Reshaping a minibinder against a glycosyltransferase

Our target was a glycosyltransferase, with this sequence: MGLLSKKDTSDDNEMASDFHFPTSKKALIIFTRNPELGKVKTRLAKTVGDESALKIYKFLLKHTVELTKNLNVDKYVFYSENIHREDIWDADTFRKKLQSEGDLGEKMKNAFSEIFGMGYEKAIIIGSDMFDLNKNDLEVAFDSLQTNQFTIGPATDGGYYLLGMKELNSEIFQNKEWGTSSVLETTLKDLKDEKYVLLEERNDIDYFEDIKNVDEFQQFLPPYLDNNKKNDLRR

The starting minibinder had this sequence: DFDYREWLKNPAYRDLYQREAIAYAKSALRRRARRGADAPFTPRERKAFLKAYDFLLFSGLSPDEIERRLRQ

This is the structural model for those sequences.
């Protein structure tokens, strides 16, 4: 009886994001970066400017929210710097965590280790800034873990856009030159004795060339790209 | 259908989620206390506290055990 009160107030929302019990044996890990002007999509920003790059990054975050929010798995968002409780990642849908210290490999390894320590049997990690990904791709990836120990979505830049497993393998997160074209090949060498599957290759958004012919991004472009689309970026 | 009752039979998983539920319930209590000794729960504090408390009961703790842990 002393646990409830008869009187309500309007200031009551921060607690909803801190505790979630499991609703599935499958977990999706989403790595995200807080959207800040001048600090996101910096290669793209050299062509489209910091404001357009930020709008594009926020659009990619929204796309990732939409493709994941109704997936029938437990969803974890791991922030790079600070947890935001009232952002695009609805706290009733996404379970909010903080990335560990270390390089990208250490961050991913520790996220998988935490997730498996919670009792999940299948885990998949993705980023939050990919347009060429949909809900069915994630469903296929989770289904592929029925018969494979690992599933890998190769990126055109020589990394991967998706990594899934049924049991932590620490070796694949060690001795990697993150952000280089060697990442996929060295990861597959580490998995030579494991059963894995490669999913369809996909492309990341890093340069204006990646978006210039994609209708959904045209609304974010600065005016000077509308007047001479064919040649605006050659200079 | 996922049935986490079987999953909670593993004591390591049960202990982990009980600790997380206690911490969550404590955070609702601390927020209420900052507004005054006799402050009522807000709707969201009440929802959060009840969510954690219901889980703790489901996981096998008695009301007395739950309240003891909340005081720690």
């Amino acid at each position: 009886m002393g646990l409830l009160s008869k009187k309500d107030t309007s200031d009551d929302n921060e607690m909803a994001s801190d505790f979630h019990f499991p609703t599935s044996k499958k977990a999706l890990i989403i790595f995200t970066r807080n959207p800040e002007l001048g600090k996101v999509k910096t290669r793209l920003a050299k062509t489209v400017g910091d404001e357009s790059a930020l709008k594009i990054y926020k659009f990619l975050l929204k796309h990732t929210v939409e493709l994941t929010k109704n997936l029938n798995v437990d969803k974890y968002v791991f922030y790079s710097e600070n947890i935001h409780r009232e952002d695009i990642w609805d706290a009733d849908t996404f379970r909010k965590k903080l990335q560990s210290e270390g390089d990208l490999g250490e961050k991913m390894k520790n996220a998988f280790s935490e997730i498996f320590g919670m009792g999940y049997e299948k885990a998949i990690i993705i980023g939050s800034d990919m347009f060429d990904l949909n809900k069915n791709d994630l469903e296929v990836a989770f289904d592929s873990l029925q018969t494979n120990q690992f599933t890998i979505g190769p990126a055109t830049d020589g990394g991967y856009y998706l990594l899934g497993m049924k049991e932590l393998n620490s070796e694949i997160f060690q001795n990697k030159e993150w952000g280089t074209s060697s990442v996929l090949e060295t990861t597959l060498k580490d998995l030579k004795d494991e059963k894995y599957v490669l999913l369809e290759e996909r492309n990341d958004i890093d340069y204006f060339e990646d978006i210039k012919n994609v209708d959904e991004f045209q609304q974010f472009l600065p005016p000077y790209l509308d007047n001479n689309k064919k040649n605006d970026l050659r200079r | 259908d996922f049935d986490y009752r079987e999953w909670l039979k593993n004591p390591a998983y049960r202990d982990l989620y009980q600790r997380e539920a206690i911490a969550y319930a404590k955070s609702a209590l601390r927020r209420r206390a900052r507004r005054g000794a006799d402050a009522p729960f807000t709707p969201r504090e009440r929802k959060a506290f009840l969510k954690a408390y219901d889980f703790l009961l489901f996981s096998g703790l008695s009301p007395d055990e739950i309240e003891r842990r909340l005081r720690q």

Every structure and outcome here was predicted by computation, and none was measured.

We began with Y17K, and due to this swap the predicted interaction was undermined. Y17, in the binder's second helix, had rested against the target's F19, F21, P22 and M118. The lysine variant could not be placed reliably, so we could only infer that this greasy patch preferred a ring to a charge. The starting sequence remained our working design.

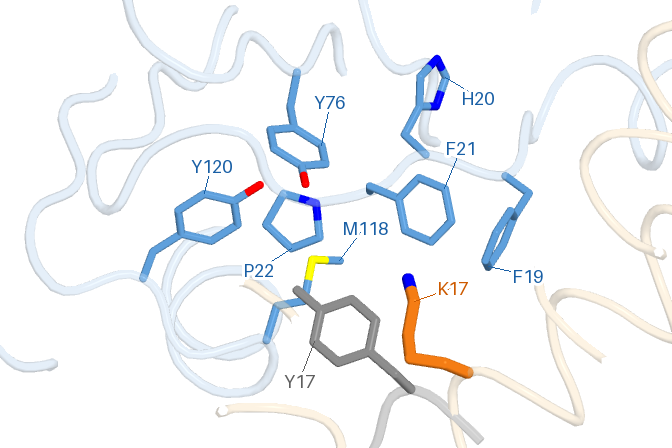
Y17K, with the old side chain gray, the new one orange, and target residues including F19, F21, P22 and M118 blue. These views use one predicted model apiece and draw its polar contacts as dashes; a bond that most other predictions lack is treated as absent in the text.

What Y24A produced, further along that helix, was tighter predicted binding. The tyrosine had touched the target's M15, A16, D18 and F19, whereas alanine kept only F19. The binder shifted, and its E20 formed a salt bridge with target K97, though it also neared the like-charged E114. Removing bulk may have let the helix settle differently. We kept the swap.

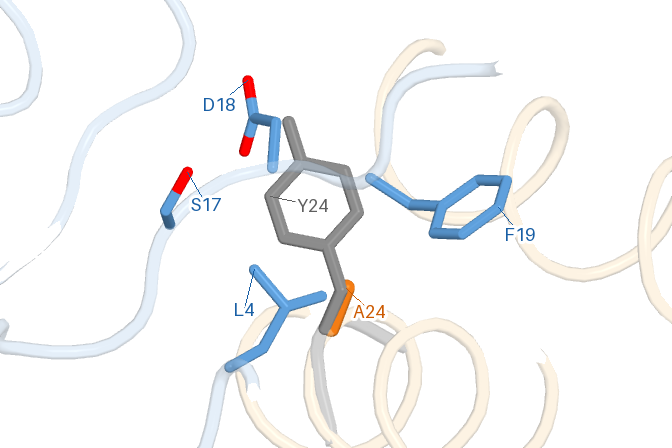
Y24A near target S17, D18 and F19, with the old binder laid onto the new pose.

Consider W7F, in the first helix. Relative to the working design, predicted affinity was raised greatly. Phenylalanine kept the tryptophan's contacts with target P22 and G119, gave up K25, M118 and Y120, and reached F21. The pose moved again, bringing the binder's L8 and Y17 against target F21 and pairing its R31 with target E14, while the E20 salt bridge broke. The smaller ring probably allowed a closer fit, and we carried it forward.

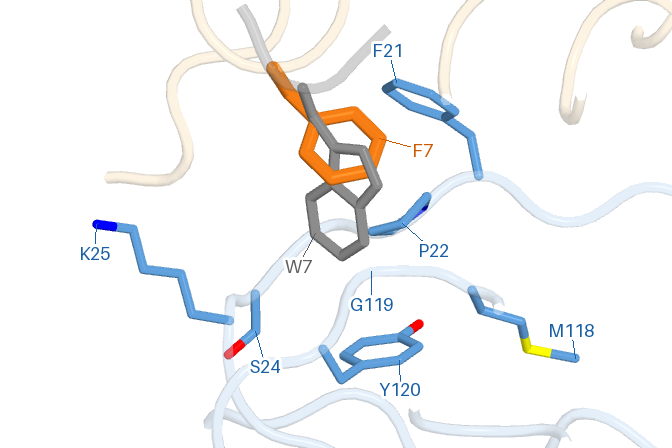
W7F beside target F21, P22 and G119.

With A21Y in place, the binder was predicted to underperform the working design badly. Alanine, in the second helix, had touched target F19, and tyrosine reached F21 as well. But the binder's A24 left target F19, and its K51 lost a hydrogen bond to that residue's backbone, as though the ring had crowded them away. We retained alanine.

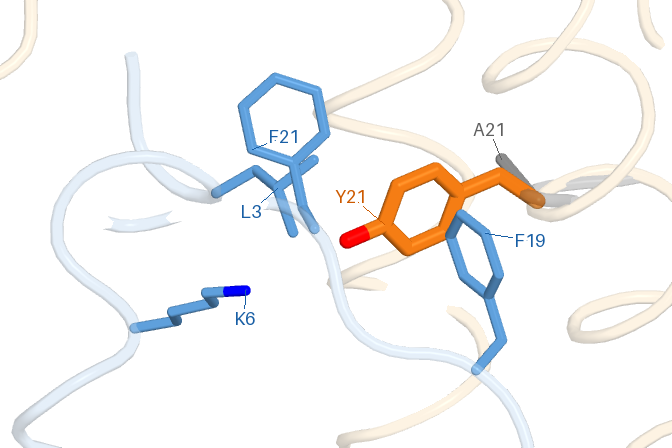
A21Y near target F19 and F21, with the old binder laid onto the new pose.

The next round brought Y13F, which left the modelled interaction essentially undisturbed. Either ring, in the second helix, lay against target G119, suggesting that the hydroxyl added little. Tyrosine stayed.

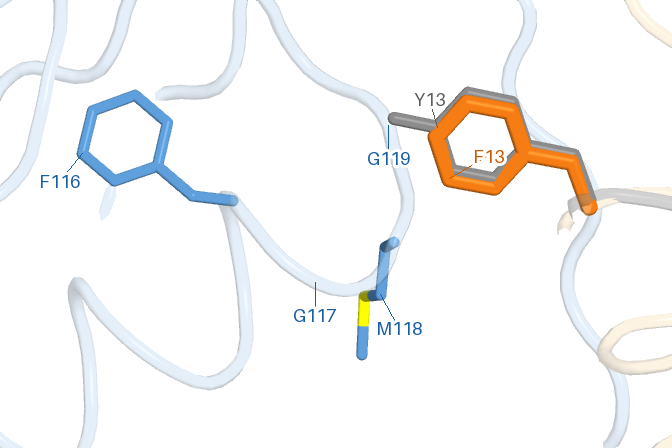
Y13F alongside target F116, G117, M118 and G119.

What R31N produced was practically unaltered predicted binding. This second-helix arginine had formed salt bridges with target D11 and E14, while asparagine only grazed N13 and E14. Arginine had also sat near the target's positive R85, so lost attraction and relieved repulsion may have cancelled. We did not adopt the swap.

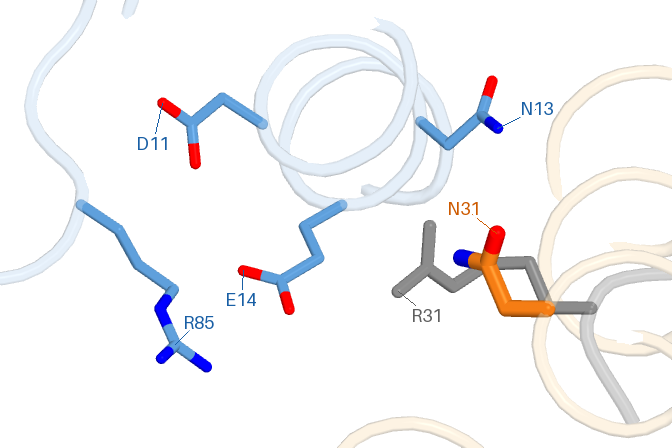
R31N with target D11, N13, E14 and R85.

Now consider A24Q, with which computed affinity was lowered. Glutamine touched target F19, as alanine had, and added a hydrogen bond to its backbone. That bond apparently could not pay for fitting a longer side chain here, so alanine stayed.

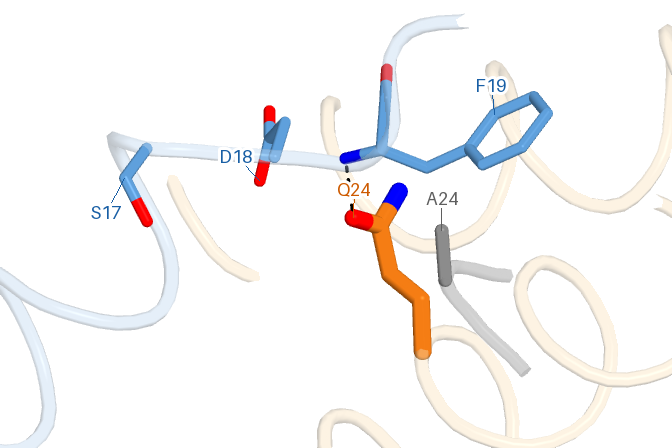
A24Q next to target S17, D18 and F19.

With A24S in place, the binder appeared in the predictions to match the working design. Serine preserved the contact with target F19, and the binder's K51 gained a hydrogen bond to target H20. Small size seemed to matter more than polarity at this position. We continued with alanine.

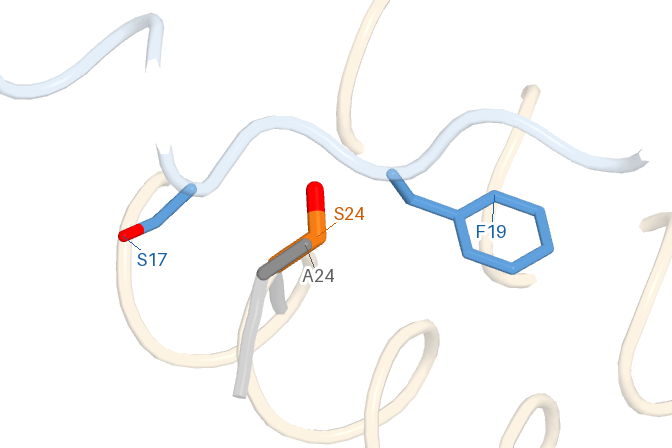
A24S next to target S17 and F19.

Due to F2L, in the binder's opening loop, the predicted interaction was weakened. Phenylalanine had stretched along target P22, T23, S24 and K25, but leucine met only P22 and K25. A broad, flat ring probably covered this loop better, and we held on to it.

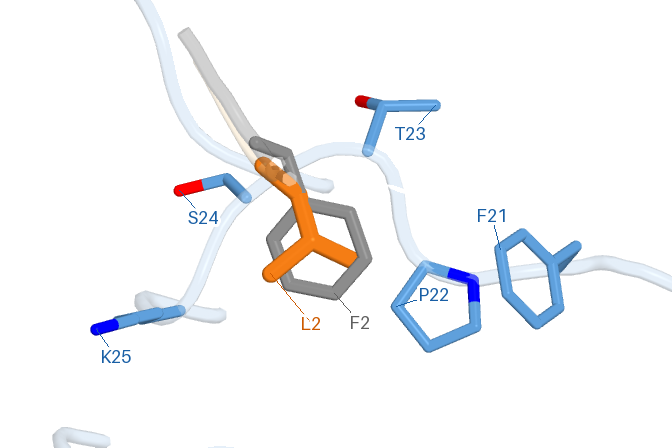
F2L along the target stretch from F21 to K25.

What R44Q produced, in the third helix, was much the same computed binding. Arginine had made a salt bridge with target D18 while leaning on the like-charged R85, and glutamine made no lasting contact. The binder's R31 took over the pairing with target D18, which may have compensated. The working design was unchanged.

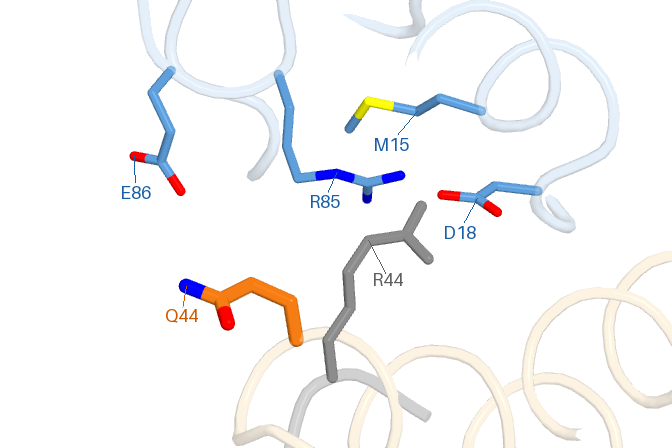
R44Q with target M15, D18, R85 and E86.

Consider next S27R, in the second helix. Here predicted affinity was raised. Serine had scarcely reached target E14, whereas arginine lay against S17 and hydrogen-bonded to its backbone. The binder's K51 also gained a hydrogen bond to target H20. The longer side chain plausibly spanned a gap that serine could not, and it joined the working design.

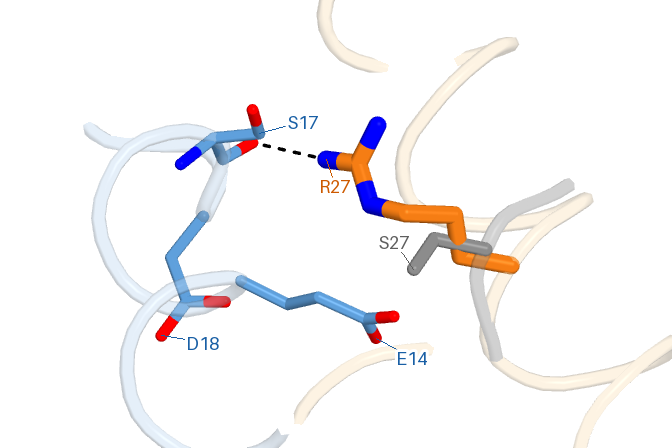
S27R near target E14, S17 and D18.

With F7H in place, the binder was predicted to fall far short of the working design. Histidine retained the contact with target G119 but lost those with F21 and P22, and the binder's K51 stopped packing against target F19. This ring was probably too small and polar for the site, so phenylalanine remained.

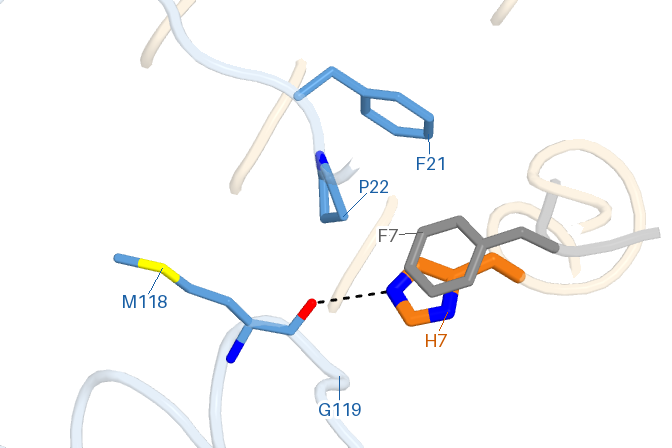
F7H beside target F21, P22, M118 and G119.

Due to A24M, the modelled interaction was severely undermined. Methionine still touched target F19, but the binder's F7 and L8 came away from target F21, and its A21 from target F19. As with tyrosine and glutamine, extra bulk here seemed to hinder the fit. We again kept alanine.

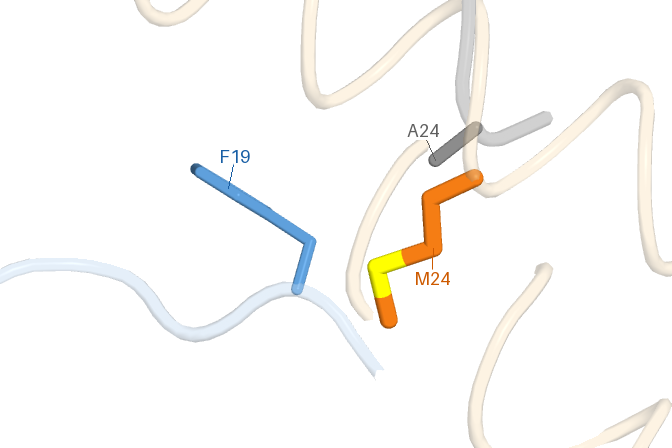
A24M with target F19.

What F2V produced was much weaker predicted binding. Valine held target P22, T23 and S24, losing only K25. That change alone hardly explained so large a drop, although together with leucine it suggested a need for the ring's broad surface. We set the swap aside.

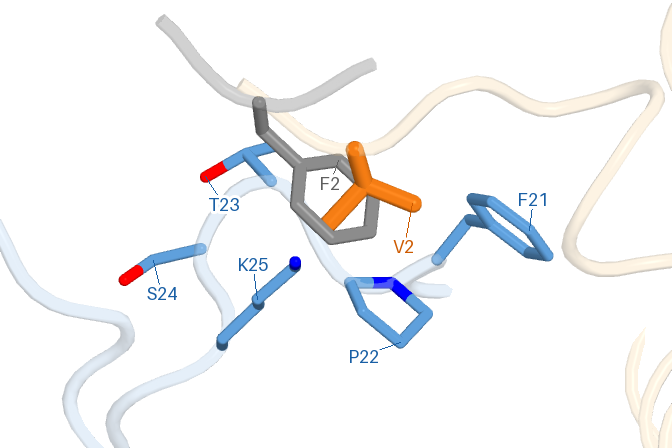
F2V along target F21, P22, T23, S24 and K25.

Then consider L8Y, in the first helix. Expected affinity was lowered sharply. Like leucine, tyrosine contacted target F21, and it added a hydrogen bond to the backbone of P22. However, the binder's Y4 and F7 both lost target F21, so the larger residue may have displaced its neighbours. Leucine stayed.

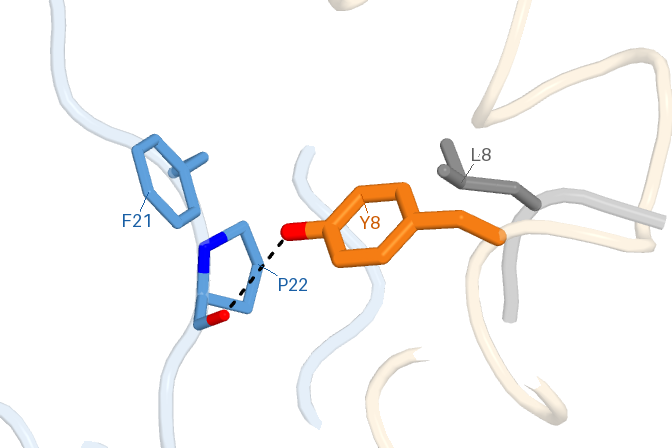
L8Y beside target F21 and P22.

With Y13E in place, the binder was predicted to trail the working design by a wide margin. Glutamate only brushed target G119, where tyrosine had rested, and the binder's F7 lost that same partner. Since phenylalanine had been tolerated, the position seemed to favor an uncharged ring. We retained tyrosine.

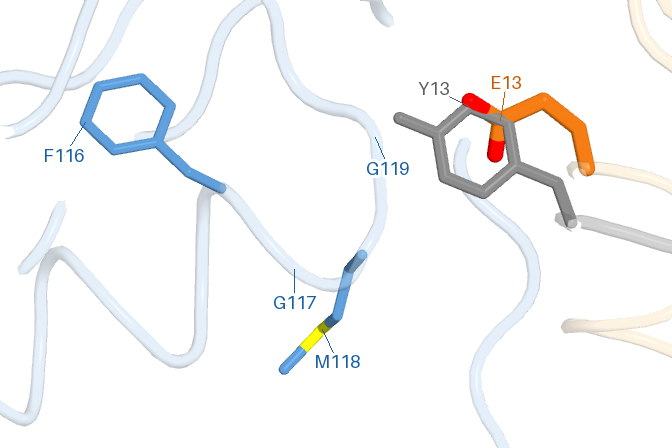
Y13E alongside the target stretch from F116 to G119.

Due to Y4P, in the first helix, the predicted interaction was reinforced. Proline touched target F21 just as tyrosine had, while the binder's F2 traded target K25 for F21. Proline often suits the start of a helix, and its rigidity may have helped position the adjoining loop. We kept this swap.

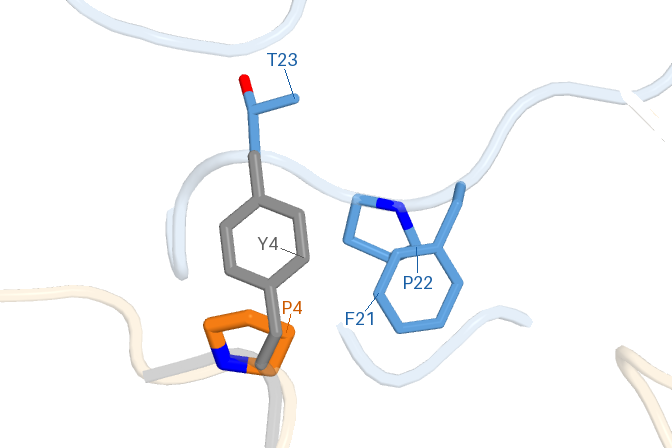
Y4P near target F21, P22 and T23.

The best design overall therefore carried Y4P+W7F+Y24A+S27R. Its interface was modelled with confidence, and it was predicted to bind far better than the start.

Its sequence was: DFDPREFLKNPAYRDLYQREAIAAAKRALRRRARRGADAPFTPRERKAFLKAYDFLLFSGLSPDEIERRLRQ

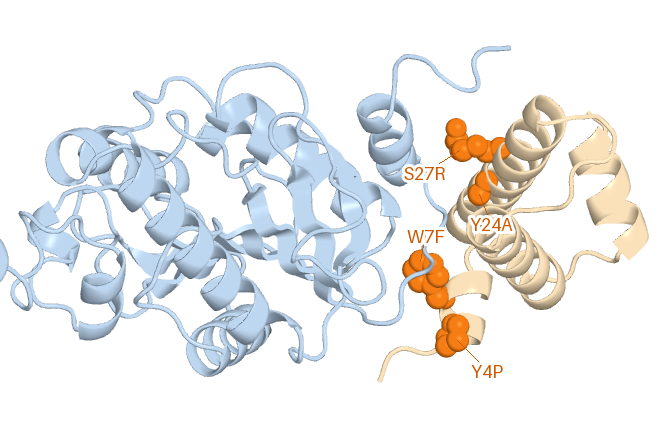
The whole final complex, with the target pale blue, the binder pale orange, and the side chains of Y4P+W7F+Y24A+S27R as orange spheres.

So what did this target want? The predictions favored a close, hydrophobic fit around its F19, F21 and P22, extending to M118 and G119. On the binder, that meant aromatic rings at positions 2, 13 and 17, phenylalanine at 7, proline at 4 and leucine at 8. Facing target F19, they favored small residues, with alanine at binder position 21 and alanine or serine at 24. Alongside these, the binder's R27 reached target S17, while its K51 and F55, which were never varied, also engaged the target loop around F19.

The binder's arginines at 31 and 44 could each be replaced with little predicted effect, despite their salt bridges. What the predictions disfavored was charge at 13 or 17, histidine at 7, smaller aliphatic residues at 2, and added bulk at 8, 21 or 24, even when that bulk brought a new hydrogen bond.